# Fitting a nanobody to an S24 family peptidase

This site on an S24 family peptidase from Faecalibacterium prausnitzii poses a mixed chemical problem. Its strands carry hydrophobic side chains, while charged residues and polar backbone groups lie close by. A binder has to cover the former without stripping water from the latter and leaving them unpaired.

Target sequence: MDGMEPRYHSGQIVWVKRCEELECGDIGIFVYDDCGYLKKYDEHTPDKSQAELLTDSYGVVHNQPVLVSLNTKYSPILISPEQRFEVVGKVLN

Starting nanobody (VHH): QVQLVESGGGLVQPGGSLRLSCAASRSISSDYGWGWYRQAPGKERESVASHFPGLFTYYADSVKGRFTISRDNAKNTVYLQMNSLKPEDTAVYYCTTNDMYGGDPSWGQGTQVTVSS

Co-folded model of the target and the binder:
Amino acid sequence: MDGMEPRYHSGQIVWVKRCEELECGDIGIFVYDDCGYLKKYDEHTPDKSQAELLTDSYGVVHNQPVLVSLNTKYSPILISPEQRFEVVGKVLN
Amino acid sequence: QVQLVESGGGLVQPGGSLRLSCAASRSISSDYGWGWYRQAPGKERESVASHFPGLFTYYADSVKGRFTISRDNAKNTVYLQMNSLKPEDTAVYYCTTNDMYGGDPSWGQGTQVTVSS
């Protein structure tokens, strides 16, 4: 069945699975810096200013989480490791 | 620019209840999310509760079952009902609202909650 998937809108019924990890391209619900978001999850290679903060104790540099709006008029949110970030769940529909 | 004003804080004994209010200076779209966060002295801010319109309400594990967020759209006001208060709940409480799809949040000035025997 081919169709155009609609944007998420107020009043829309959304099914959410509680989980702590998402794959790139998943639509998720997040709390970042004490604000709630409905966004697409993505990851980018961090720039030099962020790479040190994303390096673990074994010297491995991890990708930076990025929250991407489905509405292209909004800029992506690059997740700083210095701010509280929580994945609340994955949107299933 | 919307302004948010928190009220309802105060001194309460453990086991007591308080209801915090967050009044917006103007009508806010039903698409906007609302949240409460708190900051205790010497501690980092933490999210307490967030409302995701049309979806569900999130609560931090430390407050589940004790705190309830609600909204009165006619009054442009969001509430946080806090029951079974503990000394660990002592903090300044702030409300926020944002376009969940964009992300330019508005914050209030905070209201002090002190839980002490």

Residues are numbered sequentially along each chain, without an antibody scheme, and the nanobody's binding loops are called CDR1, CDR2 and CDR3. All structures and outcomes here were computed, and none was confirmed by experiment.

## 1. Y58A/D99R

Once Y58A/D99R was in the sequence, predicted affinity was lower. In the parent sequence, meaning the best design so far, CDR2's Tyr58 hydrogen-bonded to target Glu86 and lay against Glu86 and Val88, while CDR3's Asp99 only grazed target Tyr74. Losing the tyrosine's contacts may have mattered, but the variant had no reliable pose to confirm this.

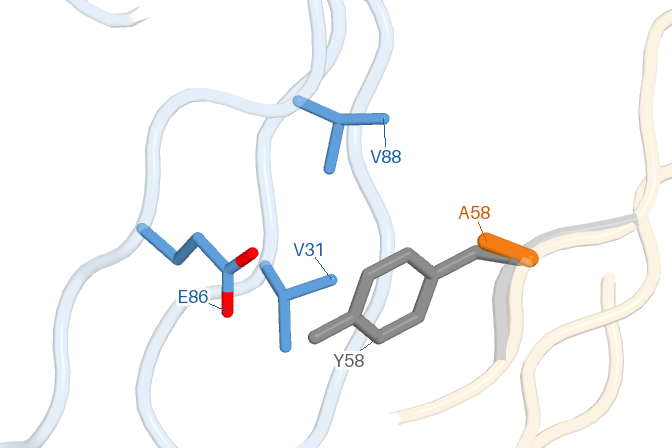
Y58A laid onto the parent's pose near target Val31, Glu86 and Val88, with the old side chain gray, the new one orange and target residues blue. Only one of the repeated predictions is pictured each time, with dashes for its possible hydrogen bonds; some don't hold up in repeat predictions, and the text doesn't count them.

## 2. S30R/Y101W

Against the target, S30R/Y101W made for a worse predicted binder. Binder Ser30 had no steady partner, whereas Tyr101 rested on target Leu38 and used its backbone to hydrogen-bond with target Lys39 and Ser69. The larger indole may have crowded that arrangement, though the variant could not be placed with confidence.

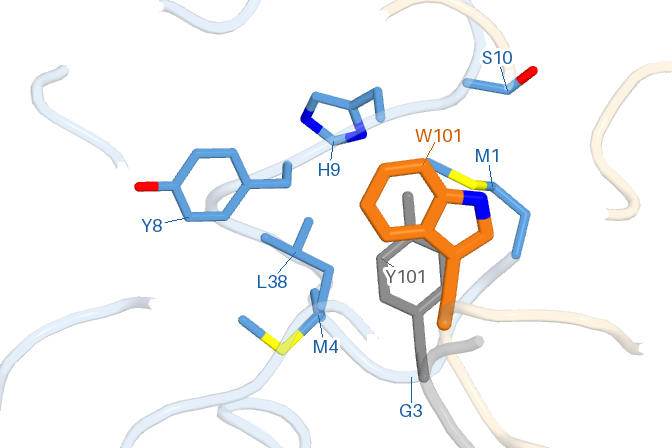
Y101W beside target Met1, Met4, Tyr8 and Leu38.

## 3. M100L/Y101R

Carrying M100L/Y101R, the nanobody was predicted to bind far worse than the parent sequence. Its Met100 had only brushed the target strand from Gly36 to Lys39. Replacing the ring at 101 with a charge near hydrophobic target Leu38 was a plausible cost, but no dependable complex emerged.

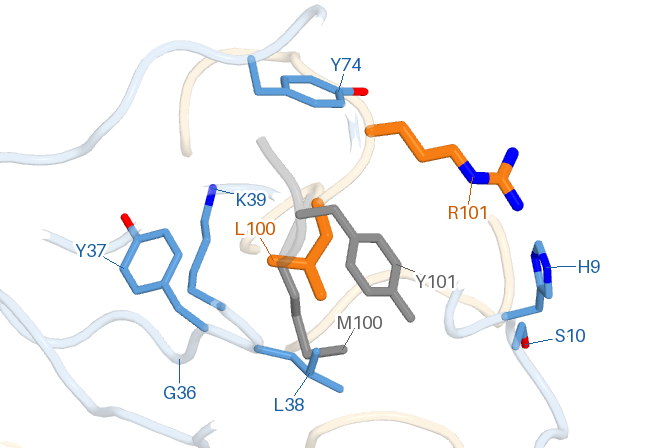
M100L/Y101R overlaid on the parent's pose near target Tyr37, Leu38, Lys39 and Tyr74.

## 4. D99I/G102Y/P105L

What D99I/G102Y/P105L did was sharply reduce predicted binding. In CDR3, the backbone of Gly102 had hydrogen-bonded to target Lys39, and Pro105 had leaned on target Cys35. Glycine permits unusual backbone angles and proline restricts them, so replacing both could have reshaped the loop. The new pose was too uncertain to tell.

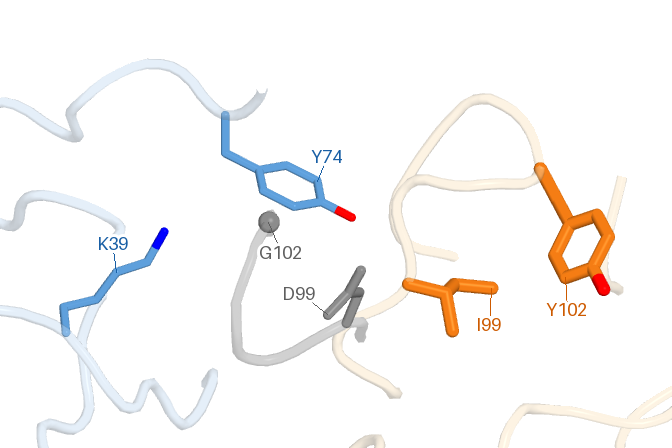
D99I/G102Y laid onto the parent's pose beside target Lys39 and Tyr74.

## 5. F52W/L55E/Y58S

With F52W/L55E/Y58S in place, computed affinity was much lower, and no trustworthy pose remained. Binder Phe52 had covered target Ile29 and Gly36, and binder Leu55 had met target Val14. The swaps enlarged one ring, removed another and brought a carboxylate toward a nonpolar surface, any of which might have unseated CDR2.

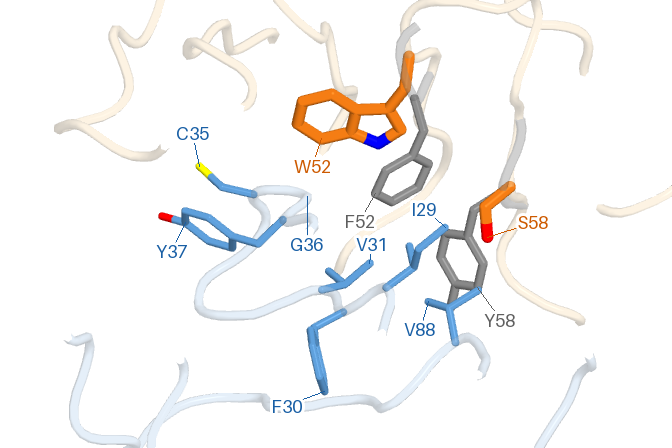
F52W/Y58S superimposed on the parent's pose near target Ile29, Val31, Gly36 and Val88.

## 6. F56V/T96F/Y101L

F56V/T96F/Y101L made for a far worse binder in the prediction. Binder Phe56 had spanned target Val16, Ile29 and Val88, while binder Thr96 sat against target Cys35. Rings were removed at 56 and 101 and added at 96, and without a credible pose the loss could not be traced to any one of them.

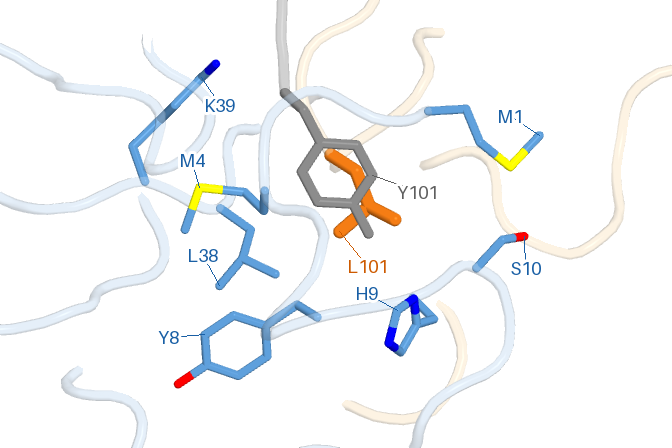
Y101L among target Met1, Met4, Leu38 and Lys39.

## 7. L55K/G102L/G103L

Carrying L55K/G102L/G103L, the nanobody was expected to bind far worse than its parent, and its placement was unresolved. Lysine, like glutamate earlier, put a charge where binder Leu55 had touched target Val14. Burying either charge is costly, although the leucines may also have strained CDR3.

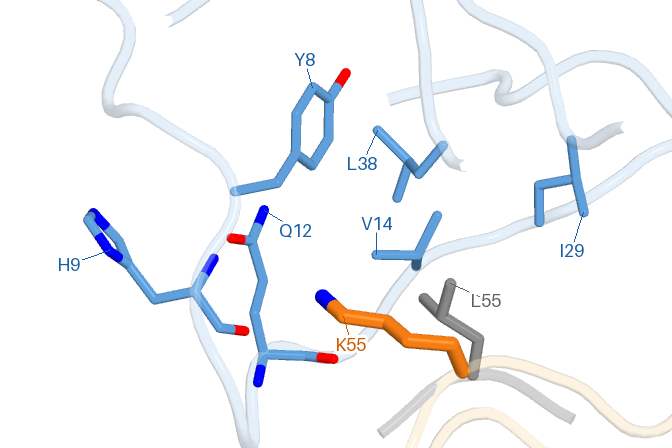
L55K laid onto the parent's pose near target Gln12, Val14, Ile29 and Leu38.

## 8. G33R/L55I

What G33R/L55I did was greatly boost predicted binding, and this variant became the parent sequence. CDR1's Gly33 had lacked a stable contact, but Arg33 reached the backbone of target Asp34 with a hydrogen bond and lay against target Gly36. Arginine's long chain and terminal donors suit such a reach.

Binder Ile55 stayed hydrophobic, keeping target Val14 and adding Met1. Elsewhere, binder Asp31 and Tyr37 gained hydrogen bonds to the target backbone, and framework Glu44 formed a salt bridge with target Arg84. The swaps came together, so neither could claim the gain alone.

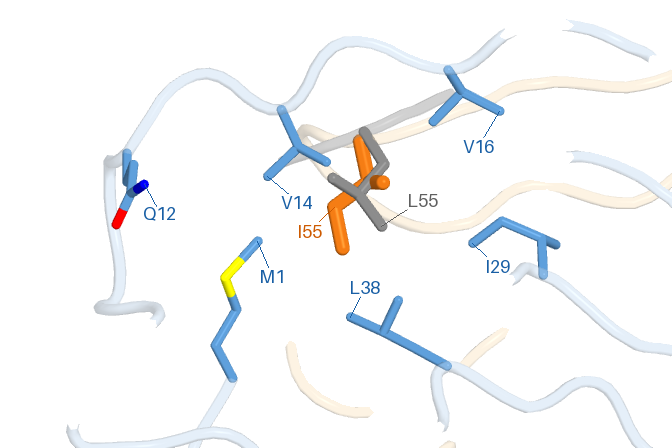
L55I beside target Met1, Val14, Val16 and Ile29.

## 9. Y58V/Y101S/G102R

Once Y58V/Y101S/G102R was introduced, predicted affinity was higher, and all three swaps were carried forward. Binder Ser101 gave up the tyrosine's broad packing on target Met1, Gly3, Met4 and Leu38, but hydrogen-bonded to the Gly3 backbone and kept its own backbone bond to target Lys39. Binder Arg102 settled against target Tyr74, while binder Val58 retained target Arg18 and released Val88.

A well-placed hydroxyl and an arginine against an aromatic ring may have outweighed the lost packing. Evidently, glycine was not essential at 102.

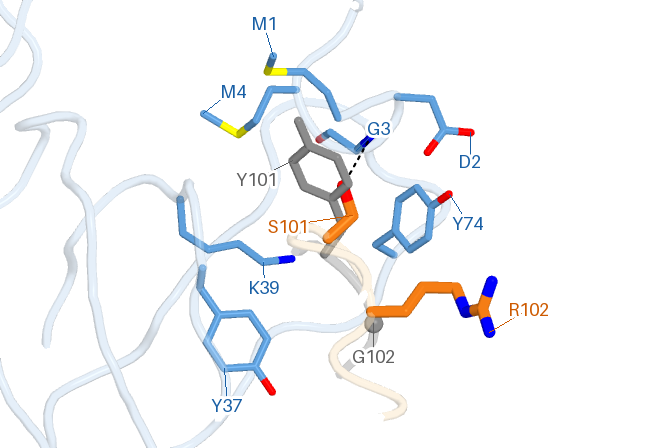
Y101S/G102R with target Met1, Gly3, Lys39 and Tyr74.

## 10. S101L/G103D

Against the target, S101L/G103D made for a much poorer predicted binder, with no reliable pose. Leucine could not reproduce the serine hydroxyl's bond to target Gly3. Aspartate, meanwhile, added bulk and charge where binder Gly103 had skimmed target Cys35 and Tyr37. Either could have contributed.

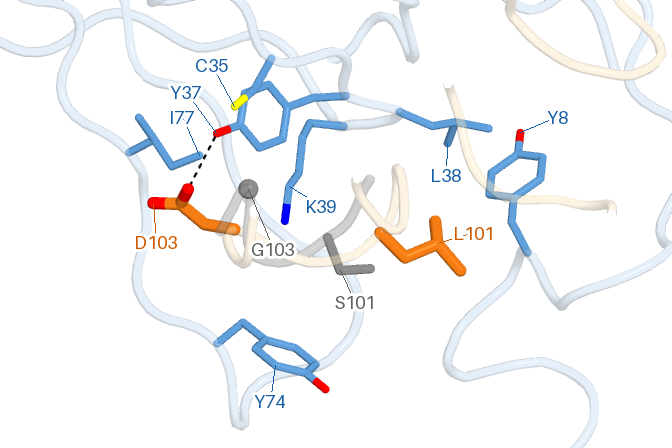
S101L/G103D near target Cys35, Tyr37, Leu38 and Tyr74.

## 11. R33Q/V58T/D99K

Carrying R33Q/V58T/D99K, the nanobody was modelled as binding far worse than the parent sequence. Its Gln33 hydrogen-bonded to the target backbone at Gly36 instead of Asp34, and its Thr58 shifted from target Arg18 to Val88. Binder Lys99 gained a salt bridge with target Asp2.

However, binder Asp31 now sat close to that same acid, binder Met100 lost its backbone pairing with target Leu38, and CDR2 lost some hydrophobic packing. The new ion pair apparently did not repay these costs.

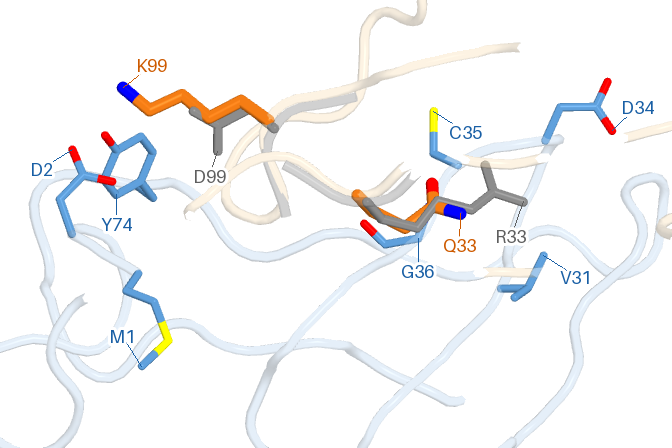
R33Q/D99K with target Asp2, Asp34, Cys35 and Gly36.

## 12. D31N/N98T

The effect of D31N/N98T was a steep drop in predicted binding. Binder Asp31 had hydrogen-bonded to target Ser10 and the Met1 backbone, while binder Asn98 touched target Cys35 and bonded to the Gly36 backbone. Threonine's shorter reach may have broken that last link, but the variant's geometry remained uncertain.

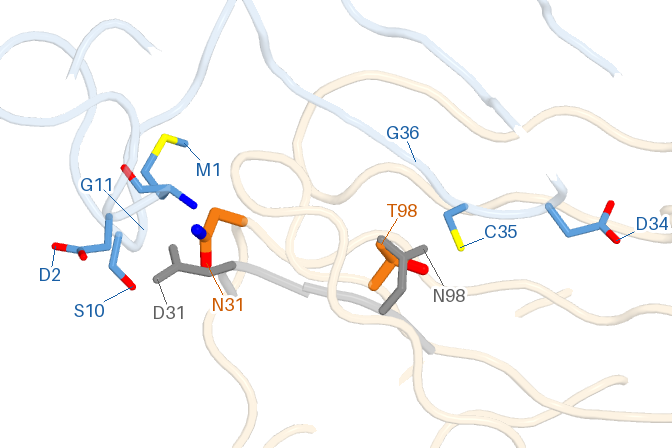
D31N/N98T near target Met1, Ser10, Cys35 and Gly36.

## 13. S30E/R33I/P105L

With S30E/R33I/P105L in the sequence, computed affinity was lower. Binder Glu30 lost serine's hydrogen bond to target Ser10, and binder Ile33 still touched target Gly36 but could not bond to Asp34. The salt bridge to target Arg84 also disappeared. Binder Leu105 extended its packing to target Asp34, which seemingly failed to offset the polar losses.

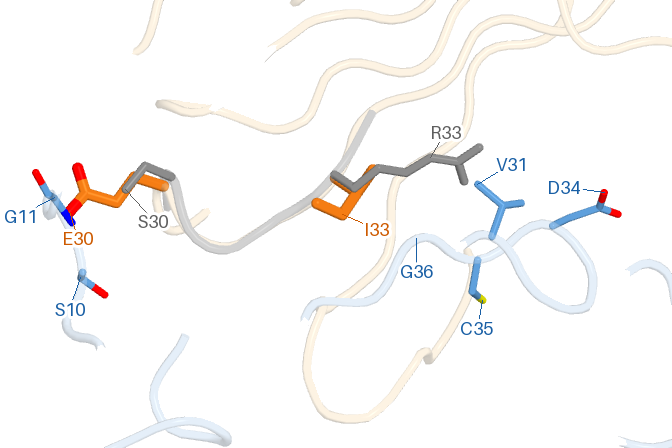
S30E/R33I beside target Ser10, Gly11, Asp34 and Gly36.

## 14. D31S/F56V

D31S/F56V made for a better predicted binder and became the parent sequence. Locally, both swaps gave something up. Binder Ser31 still touched target Met1 but lacked aspartate's hydrogen bonds, and binder Val56 scarcely reached the surface that phenylalanine had covered.

The gains appeared in their neighbours: binder Ser29 hydrogen-bonded to target Ser10, binder Ser30 to the target Gly11 backbone, and binder Gly54 paired backbone to backbone with target Val14. Smaller side chains may have let the loops settle into a better fit. F56V had also been part of variant 6, a reminder that a losing combination does not condemn each member.

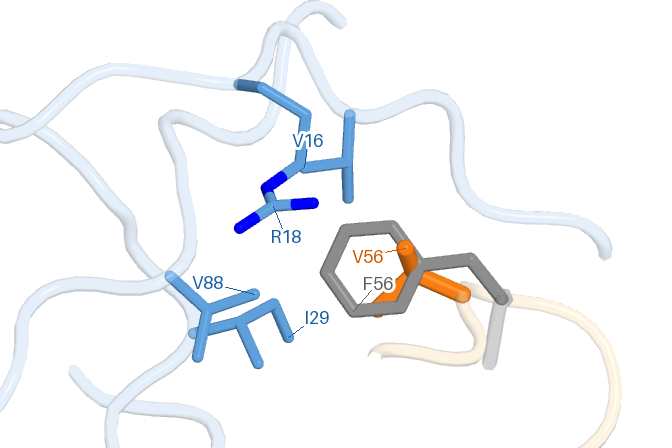
F56V facing target Val16, Arg18, Ile29 and Val88.

## 15. G54H/D99E/S101G

Carrying G54H/D99E/S101G, the nanobody was predicted to bind worse than its parent. Its His54 preserved the pairing with target Val14, and its Glu99 bonded to the target Gly3 backbone while remaining near the like charge of Asp2. Binder Gly101 kept only its backbone bond to target Lys39. Losing serine's contacts with target Met1, Gly3 and Tyr74 was one likely cost.

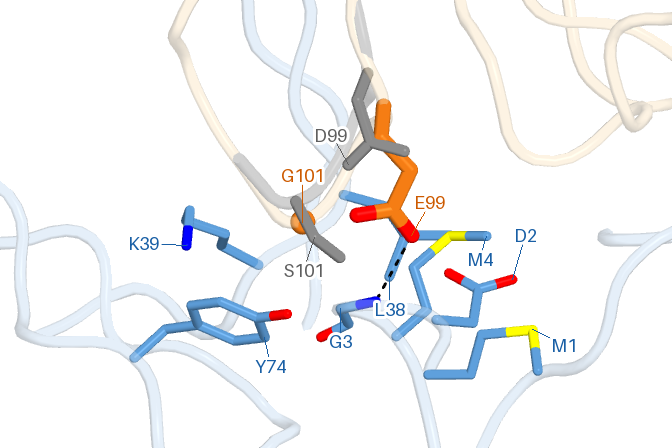
D99E/S101G among target Met1, Asp2, Gly3 and Lys39.

## 16. S31D/F52V/V58L

What S31D/F52V/V58L did was greatly weaken modelled binding. Binder Val52 had no lasting contact where phenylalanine had covered target Ile29 and Gly36, and binder Leu58 traded target Arg18 for Val88. The restored Asp31 bonded to target Ser10, but binder Ser29 and Ser30 lost their hydrogen bonds. Both the missing ring and the rearranged CDR1 may have hurt.

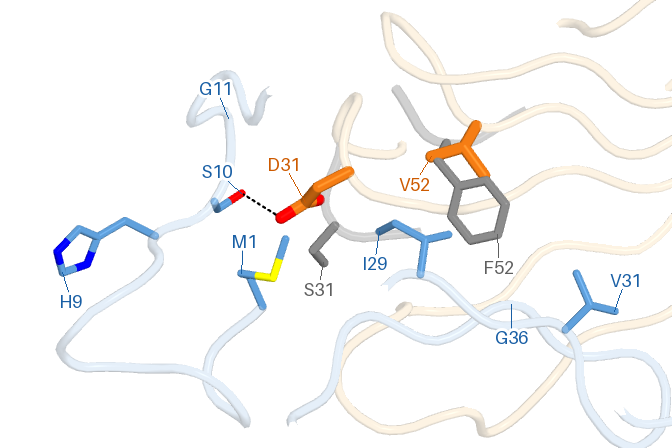
S31D/F52V with target Met1, Ser10, Ile29 and Gly36.

## 17. F52L/G54N

Once F52L/G54N was present, expected affinity was far lower, and no convincing pose was found. Leucine kept position 52 hydrophobic but lacked a flat face to lay over target Gly36. Asparagine might also have disturbed the pairing with target Val14, although histidine had maintained it.

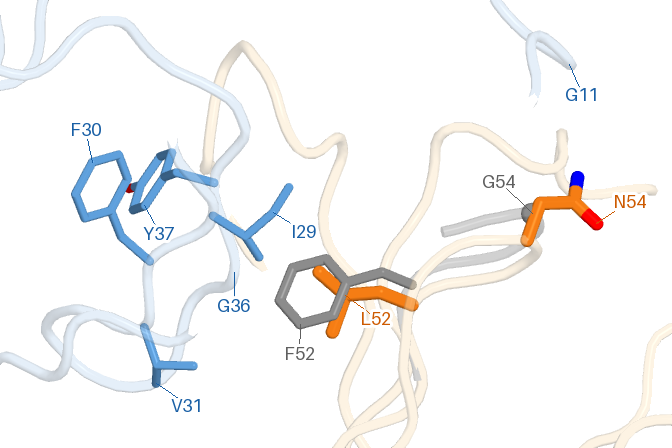
F52L/G54N near target Gly11, Ile29, Val31 and Gly36.

## 18. M100N/S101V

Against the target, M100N/S101V made for a weaker predicted binder. The backbone bonds to target Leu38 and Lys39 survived. However, binder Asn100 lost methionine's packing against target Tyr37 and Leu38, and binder Val101 lost serine's hydrogen bonds to target Met1 and Gly3. This suggested that the side chains contributed beyond the backbone pairing.

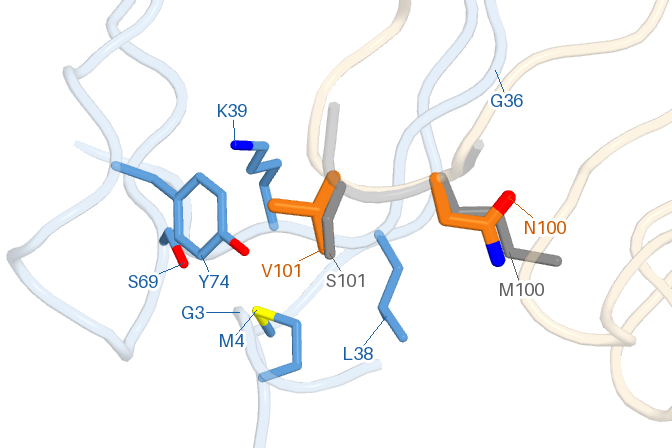
M100N/S101V beside target Gly3, Leu38, Lys39 and Tyr74.

## The resulting design

Variant 14 was the best overall. It carried G33R/L55I, Y58V/Y101S/G102R and D31S/F56V, had a confidently modelled interface, and was predicted to bind far better than the starting nanobody.

Final sequence: QVQLVESGGGLVQPGGSLRLSCAASRSISSSYRWGWYRQAPGKERESVASHFPGIVTVYADSVKGRFTISRDNAKNTVYLQMNSLKPEDTAVYYCTTNDMSRGDPSWGQGTQVTVSS

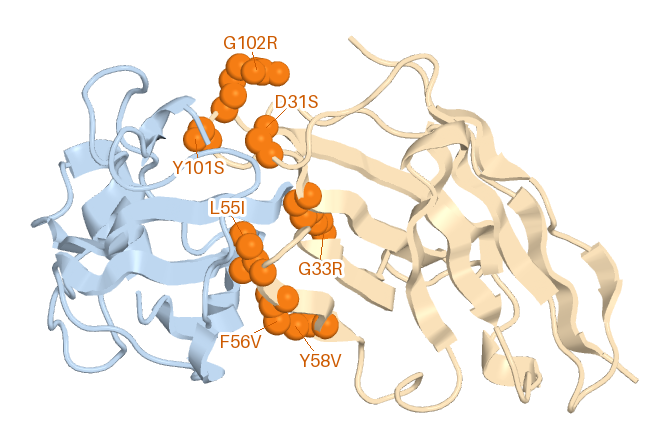
The final complex, with the target pale blue, the binder pale orange and side chains that differ from the start as orange spheres.

## What this target wants from a binder

The predictions favored hydrogen bonds to the target's backbone. On the binder, that meant a long donor at 33 (arginine, reaching target Asp34), an amide at 98 (asparagine, to target Gly36) and a small hydroxyl at 101 (serine, to target Met1 and Gly3). Serines at 29 to 31 fitted around target Met1, Ser10 and Gly11, while the binder's own backbone at 54, 100 and 101 bonded to target Val14, Leu38 and Lys39.

The favored packing came from binder Phe52 over target Ile29 and Gly36, an aliphatic Ile55 on target Val14, Met100 along target Tyr37 and Leu38, and Arg102 against target Tyr74. Valine sufficed at 56 and 58. Binder Pro105 rested on target Cys35, and framework Glu44 and Arg45 formed salt bridges with target Arg84 and Asp34.

The predictions disfavored variants that replaced Phe52, Arg33 or Ser101, put a charge at 55, or altered Gly103 or Pro105. Every variant that changed binder Asp99 also lost, despite that residue's nearness to target Asp2. Because swaps always came in groups, these preferences are inferences from combinations, and their common thread was that well-placed polar groups and fitted hydrophobic side chains counted for more than bulk.